Side-chain replacements in a minibinder for a Wellingtonvirus DUF488 protein

The target is the DUF488 domain-containing protein from Wellingtonvirus.

Target sequence: MSTLRVYTIQMGKWRKAVDMGIPLLNITIKSGEAIFAPDWDFLMTYKDSAKGPEDEAAYTQAYAAKINRKLKEFPNKFSDIFNNSEIALACYCAEGKFCHRHLFVKVLKQLGTQLNIHVEYVGEIN

Starting binder sequence: SSEPLAGMSPREKLIYLVQNNENFTDNVEQNLVSKADEIREEVREERARKSPEEALEDELLEQLLEAIETGEGEELLQ

In silico complex, binder last:
Amino acid sequence: MSTLRVYTIQMGKWRKAVDMGIPLLNITIKSGEAIFAPDWDFLMTYKDSAKGPEDEAAYTQAYAAKINRKLKEFPNKFSDIFNNSEIALACYCAEGKFCHRHLFVKVLKQLGTQLNIHVEYVGEIN
Amino acid sequence: SSEPLAGMSPREKLIYLVQNNENFTDNVEQNLVSKADEIREEVREERARKSPEEALEDELLEQLLEAIETGEGEELLQ
Repeated sequence: MSTLRVYTIQMGKWRKAVDMGIPLLNITIKSGEAIFAPDWDFLMTYKDSAKGPEDEAAYTQAYAAKINRKLKEFPNKFSDIFNNSEIALACYCAEGKFCHRHLFVKVLKQLGTQLNIHVEYVGEIN
Repeated sequence: SSEPLAGMSPREKLIYLVQNNENFTDNVEQNLVSKADEIREEVREERARKSPEEALEDELLEQLLEAIETGEGEELLQ
């Protein structure tokens, strides 16, 4: 069974991933792979909210629904991630905030079990 | 169950699952929705490990990057 080691990183710290030799997957709306990013509308709904548990649940539901659609439309884009042995998921949010990069780690873990690939979340690169 | 997919690449396996398991993507969605509380706890643990100075630096960087990404909003929808 092969393994994919997954890190998370705040985008502005990208040089730290380069120094470690870890490929960056940019999952932001404008500059990155929009397939894996949130949509603008539910992102702004969350950002304008109190950011409580109910708001996090609503954000998660919206992001999960997007992932459902994108997995149907572009399964190859998801499978291409597993051509790596390690990857760093980059978005803008500060470490310690609820963010779609953490949601996407869970997506990769579930896909890995179906593809017989072990997905290890190593942690945030600082 | 047996692994009918054992001879397939990850690309072939994922395409096969999407095309031939009508619940596959719905199961991915439902599993992710069920993880919200777990993710929140993991994120809280991440924040607890940061010094106040590191947390402030990350917040300022996030605010700058969010202003660029979400600026007038409309700029990001193109």

None of these binders has been made or assayed, so all structures and binding effects are computed predictions.

The first variant combines V33A and E62L, and its predicted binding is about the same as that of the starting design. Binder residue 33 still touches target Q61 as alanine. E62 forms salt bridges with target K47 and K97 and a hydrogen bond to the backbone of A94, whereas leucine keeps only nonpolar contact with Y92 and K97. Those polar bonds appear dispensable here, although new contacts elsewhere may mask their loss. The starting design remains the running best.

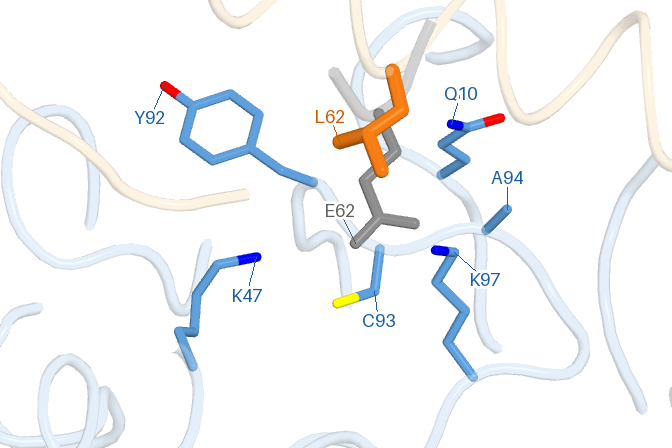
E62L near target K47, Y92, A94 and K97, with the old side chain in gray, the new one in orange and target residues in blue. The close-ups each come from a single predicted structure, whose polar contacts are dashed; the discussion ignores those that don't recur across predictions.

With P10V and N31S, predicted binding is stronger. In the binder's first helix, proline touches only target I117, while valine also reaches F82 and L115, a hydrophobic group well suited to its branched side chain. In the second helix, serine stays against target Q110 but lacks the hydrogen bond made by asparagine. The wider valine contact is a plausible source of the gain, though neither replacement is tested alone. Both enter the running best.

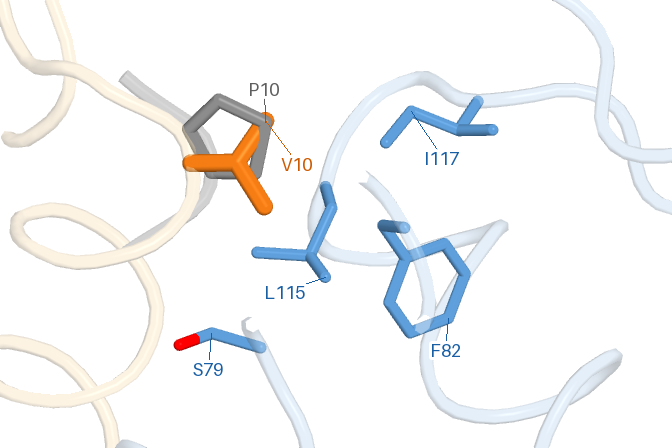
P10V beside target S79, F82, L115 and I117.

L32Q makes predicted binding much weaker and is discarded. The leucine, in the binder's second helix, lies against target A64 and V107. With glutamine, the binder cannot be placed reliably on the target, so its new contacts are unknown. A long side chain ending in an amide may fit poorly between residues that offer it no side-chain hydrogen bonds.

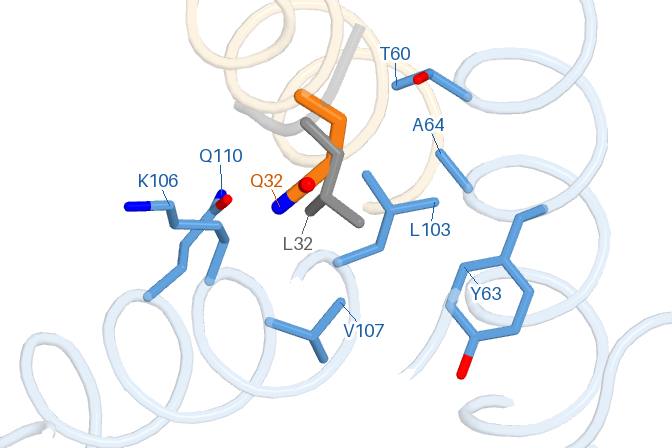
L32Q with target A64, V107 and their neighbors.

Predicted binding is essentially unchanged by R11T. In the binder's first helix, the arginine's salt bridge to target D80 gives way to a hydrogen bond from threonine to S79. One polar interaction seems to serve about as well as the other, and the running best keeps R11.

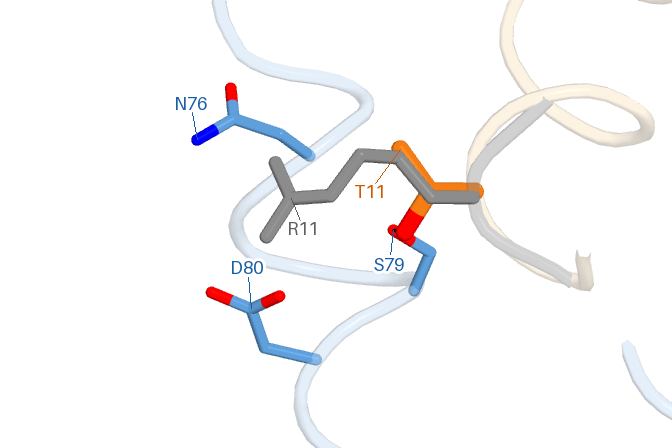
R11T near target N76, S79 and D80.

The replacement F24S leads to far weaker predicted binding. The phenyl ring, near the start of the binder's second helix, rests against target L71, L111 and Q114, while the serine residue makes only a backbone hydrogen bond to Q114. Binder V28 also loses contact with target L71. Because this replacement stands alone, it is good evidence that nonpolar bulk matters here, and F24 stays.

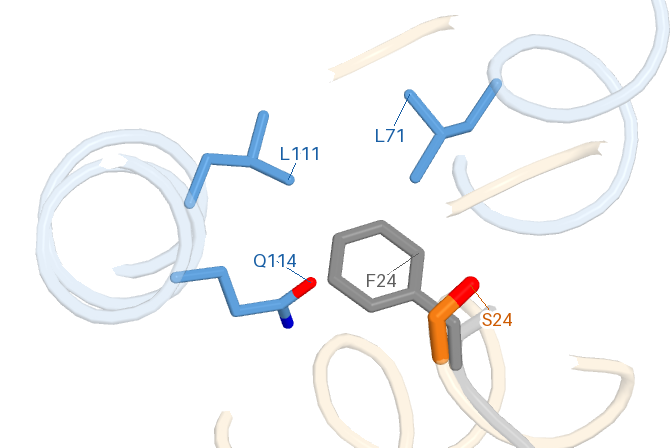
F24S facing target L71, L111 and Q114.

When E29L is paired with E38D, predicted binding is much weaker. Binder E29 lies along target A64, A65 and N68 and hydrogen-bonds to N68; leucine cannot form that bond and touches only A64. Farther along the same helix, shortening E38 to aspartate removes the salt bridge to target K106, presumably because the charge no longer reaches. Either loss could be responsible, and neither replacement is kept.

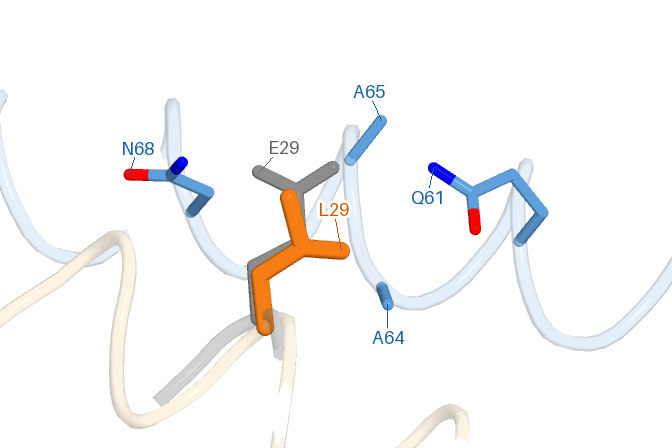
E29L alongside target Q61, A64, A65 and N68.

F24H together with L76F gives far weaker predicted binding, and the pair is dropped. Histidine preserves a ring at binder position 24, but this smaller, more polar ring loses the contacts with target L71, L111 and Q114 and finds no lasting substitute. In the fourth helix, phenylalanine likewise loses the leucine's contact with target K30. The outcome agrees with F24S, though L76F may contribute.

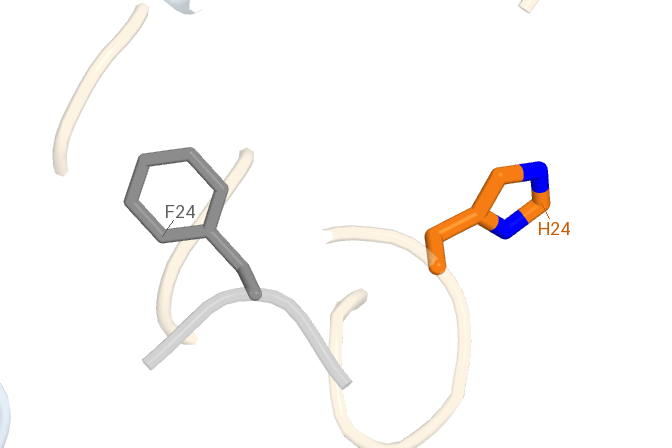
F24H with the old binder laid onto the new pose, where no target residue is close enough to be drawn.

For L14D with E66W, predicted binding is much weaker. L14, in the binder's first helix, nestles among target L71, P75, F78 and S79, whereas aspartate leaves them and touches L115. In the third helix, tryptophan trades the salt bridge to target K47 for broad contact with W40, L43, M44, K47 and Y92. The likely cost of placing a charge in a hydrophobic site may outweigh anything the tryptophan adds. The running best is unchanged.

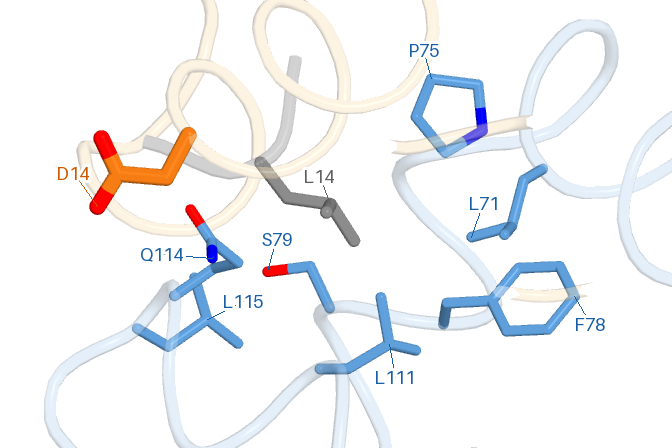
L14D amid target L71, P75, F78, S79 and L115.

The variant carrying E46K and E62Y has weaker predicted binding and is set aside. Binder E46 sits close to the like-charged target E95 and E124, so lysine might seem a natural fit. Yet it merely touches E95, forming no salt bridge and giving up hydrogen bonds to Y121 and the G96 backbone. Tyrosine at binder position 62 lies against target Y92, C93 and K97 without the glutamate's polar bonds. E62L loses those bonds with little effect, so the cause may instead be the lysine or the tyrosine's bulk.

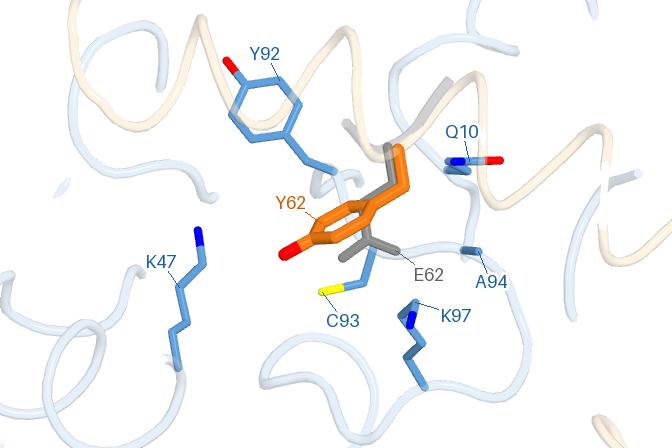
E62Y near target K47, Y92, C93, A94 and K97.

Introducing L14V and E59L leaves predicted binding weaker. Valine keeps binder position 14 hydrophobic and touches target P75, S79 and L115, but it no longer reaches L71 or F78. In the third helix, leucine replaces a salt bridge to target K97 with only glancing contact at A94 and K97. The site at position 14 may need leucine's length, although the lost salt bridge could also explain the result. Neither is carried forward.

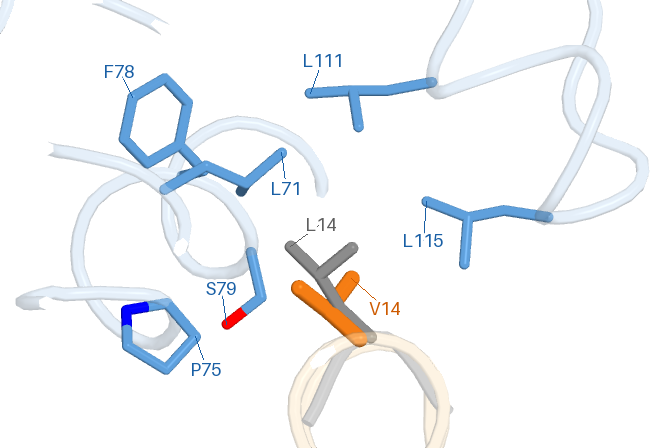
L14V among target L71, P75, F78, S79 and L115.

A36S has no appreciable effect on predicted binding. Midway along the binder's second helix, serine touches target E56 and F98 just as alanine does. The added hydroxyl appears to be accommodated without finding a useful partner, and the running best retains alanine.

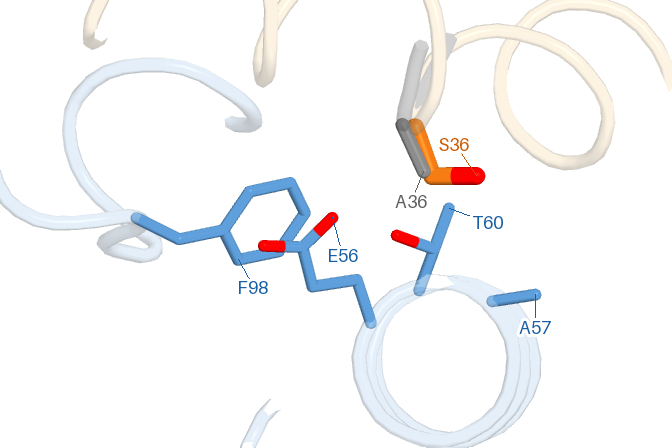
A36S next to target E56, A57, T60 and F98.

With L14Q alone, predicted binding is far weaker, and the variant is not kept. No dependable binding arrangement emerges once the leucine that meets target L71, P75, F78 and S79 is gone. This isolates binder position 14 and shows that even an uncharged polar residue is poorly tolerated in the model. Read alongside the aspartate and valine variants, it suggests a need for both hydrophobicity and reach.

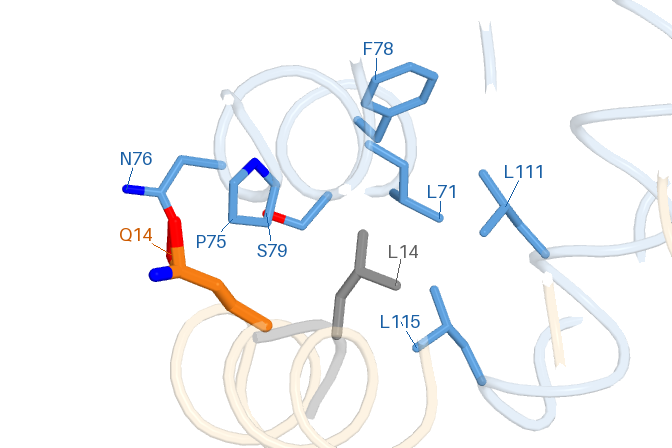
L14Q with target L71, P75, F78, S79 and nearby residues.

L65G yields stronger predicted binding and joins the running best. The leucine, in the binder's third helix, touches target M11, G12 and Y92, while glycine only grazes Y92. Binder E46 also loses its hydrogen bond to target Y121. The contacts do not explain the gain, particularly as glycine usually destabilizes helices. Relief of crowding is possible but unconfirmed.

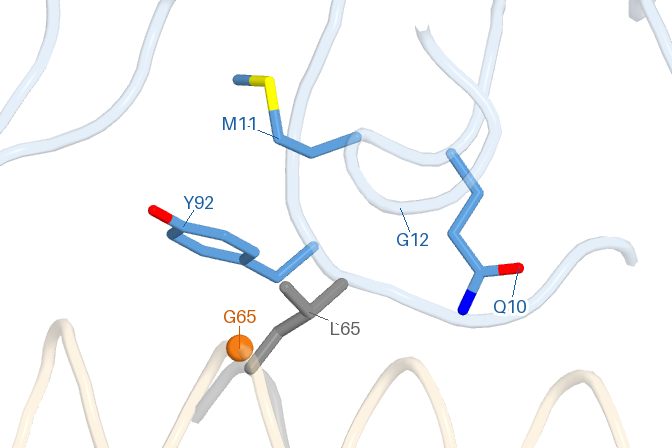
L65G opposite target Q10, M11, G12 and Y92.

Combining L32T with E46M makes predicted binding stronger, and both are adopted. Threonine at binder position 32 keeps contact with target A64 and V107 while losing K106; unlike glutamine, it is compact and offers a methyl group. Methionine at position 46 gives up a hydrogen bond to the target's G96 backbone but lies against E95, H102, Y121 and E124. Exchanging a negative charge near these glutamates for a flexible nonpolar chain is an appealing explanation, but the two effects cannot be separated.

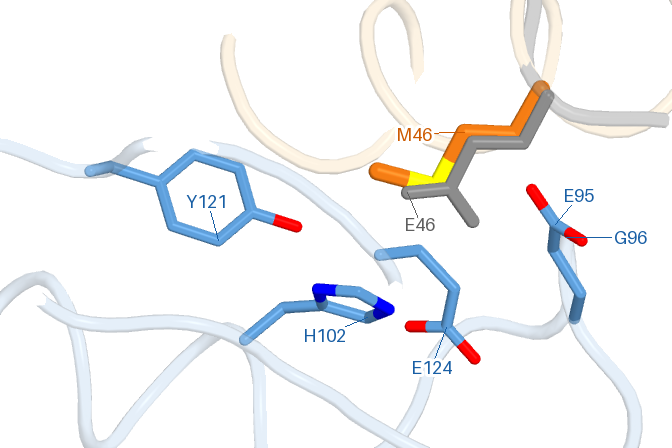
E46M among target E95, G96, H102, Y121 and E124.

Predicted binding stays about level with E69H and T70V, both in the binder's third helix. E69 hydrogen-bonds to the backbone of target I29 and K30 and touches Y92, whereas histidine keeps only the Y92 contact. Valine loses the threonine's contact with target W40. This end of the helix seems to contribute little, and the running best stays as it is.

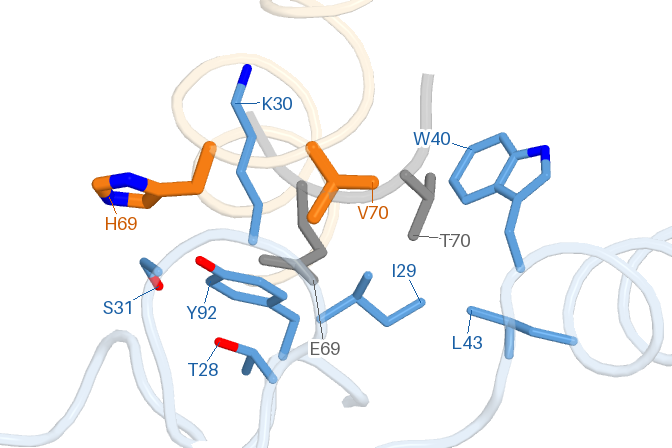
E69H and T70V near target I29, K30, W40 and Y92.

E69D on its own leaves predicted binding much as it was. The shorter acid hydrogen-bonds to the backbone of target K30 and S31 instead of I29 and K30, and still touches Y92. This target loop apparently accepts either length, consistent with the tolerance of histidine. The binder keeps E69.

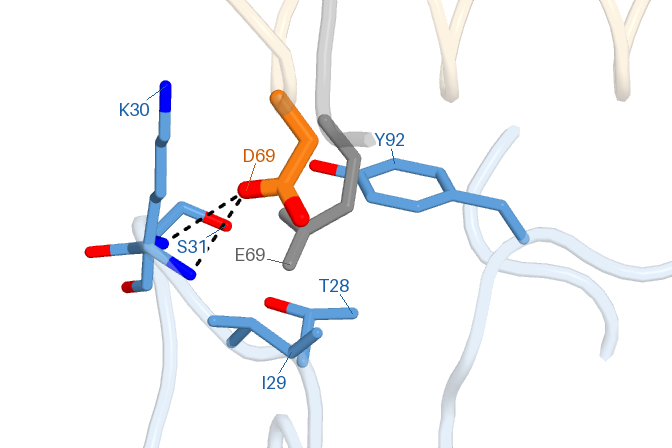
E69D beside target I29, K30, S31 and Y92.

With E29R and R40D, predicted binding is much weaker, so both are left out. Like leucine, arginine at binder position 29 touches only target A64 and loses the hydrogen bond to N68. Binder R40 lies against target P53, E56 and F98, with a salt bridge to E56; aspartate abandons these and pairs with K106. Binder D26 also loses its bond to N68, suggesting a shifted helix. Disruption around N68 recurs in both position 29 variants, but each includes a second replacement that may share responsibility.

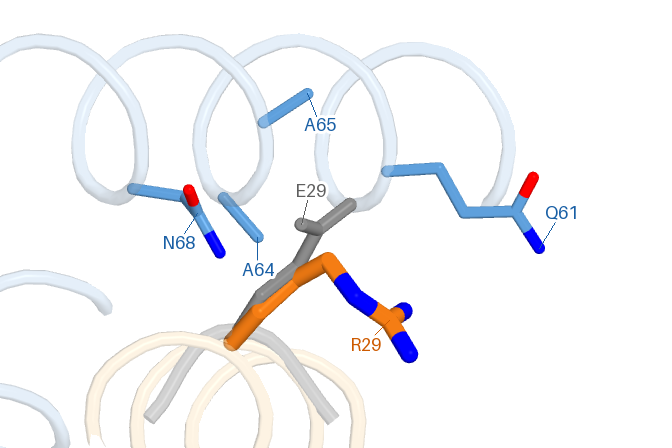
E29R facing target Q61, A64, A65 and N68.

R11K with V33I produces little change in predicted binding. Lysine at binder position 11 touches target S79 as arginine does, and isoleucine at position 33 adds target A64 to the existing Q61 contact. Both positions have tolerated smaller residues too, so they appear permissive. Neither replacement is retained.

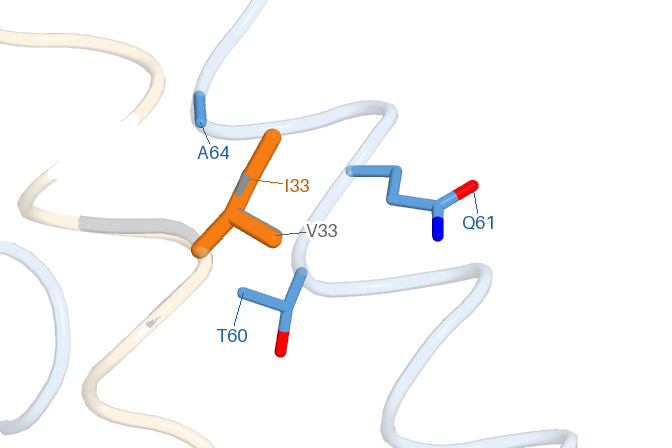
V33I near target T60, Q61 and A64.

The best design overall carries P10V, N31S, L32T, E46M and L65G. Its predicted binding is far stronger than that of the starting design, and its interface is modelled with confidence.

Final binder sequence: SSEPLAGMSVREKLIYLVQNNENFTDNVEQSTVSKADEIREEVREMRARKSPEEALEDELLEQLGEAIETGEGEELLQ

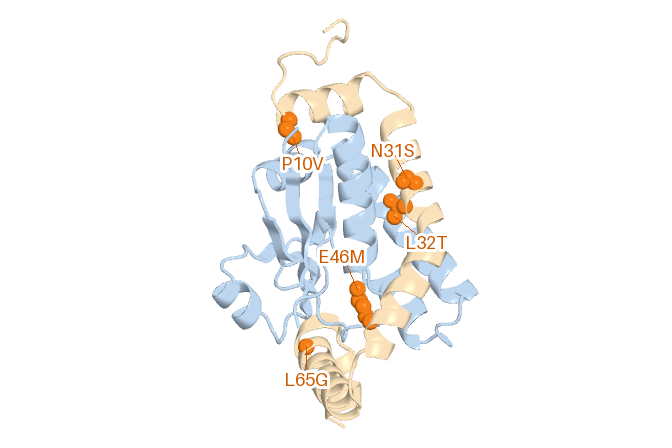
The final complex, with the target in pale blue, the binder in pale orange and side chains that differ from the start as orange spheres.

The predictions favor, above all, hydrophobic coverage of the target surface around L71, P75, F78 and L111. Binder L14 and F24 provide it, and polar replacements at either position are best avoided. Valine at binder position 10 extends this coverage to target F82, L115 and I117. Against target A64 and V107, binder position 32 accepts leucine or compact threonine, but not glutamine.

With less certainty, since the evidence comes from paired replacements, the predictions favor keeping binder E29 against target N68, E38 against K106, R40 against E56 and E59 against K97. Near target E95 and E124, they lean toward methionine at binder position 46 over either charge. They also prefer glycine to leucine at position 65, for reasons that remain unclear. Binder positions 11, 33, 36 and 69 tolerate the alternatives tried, and added contacts or bulk alone are a poor guide to stronger predicted binding.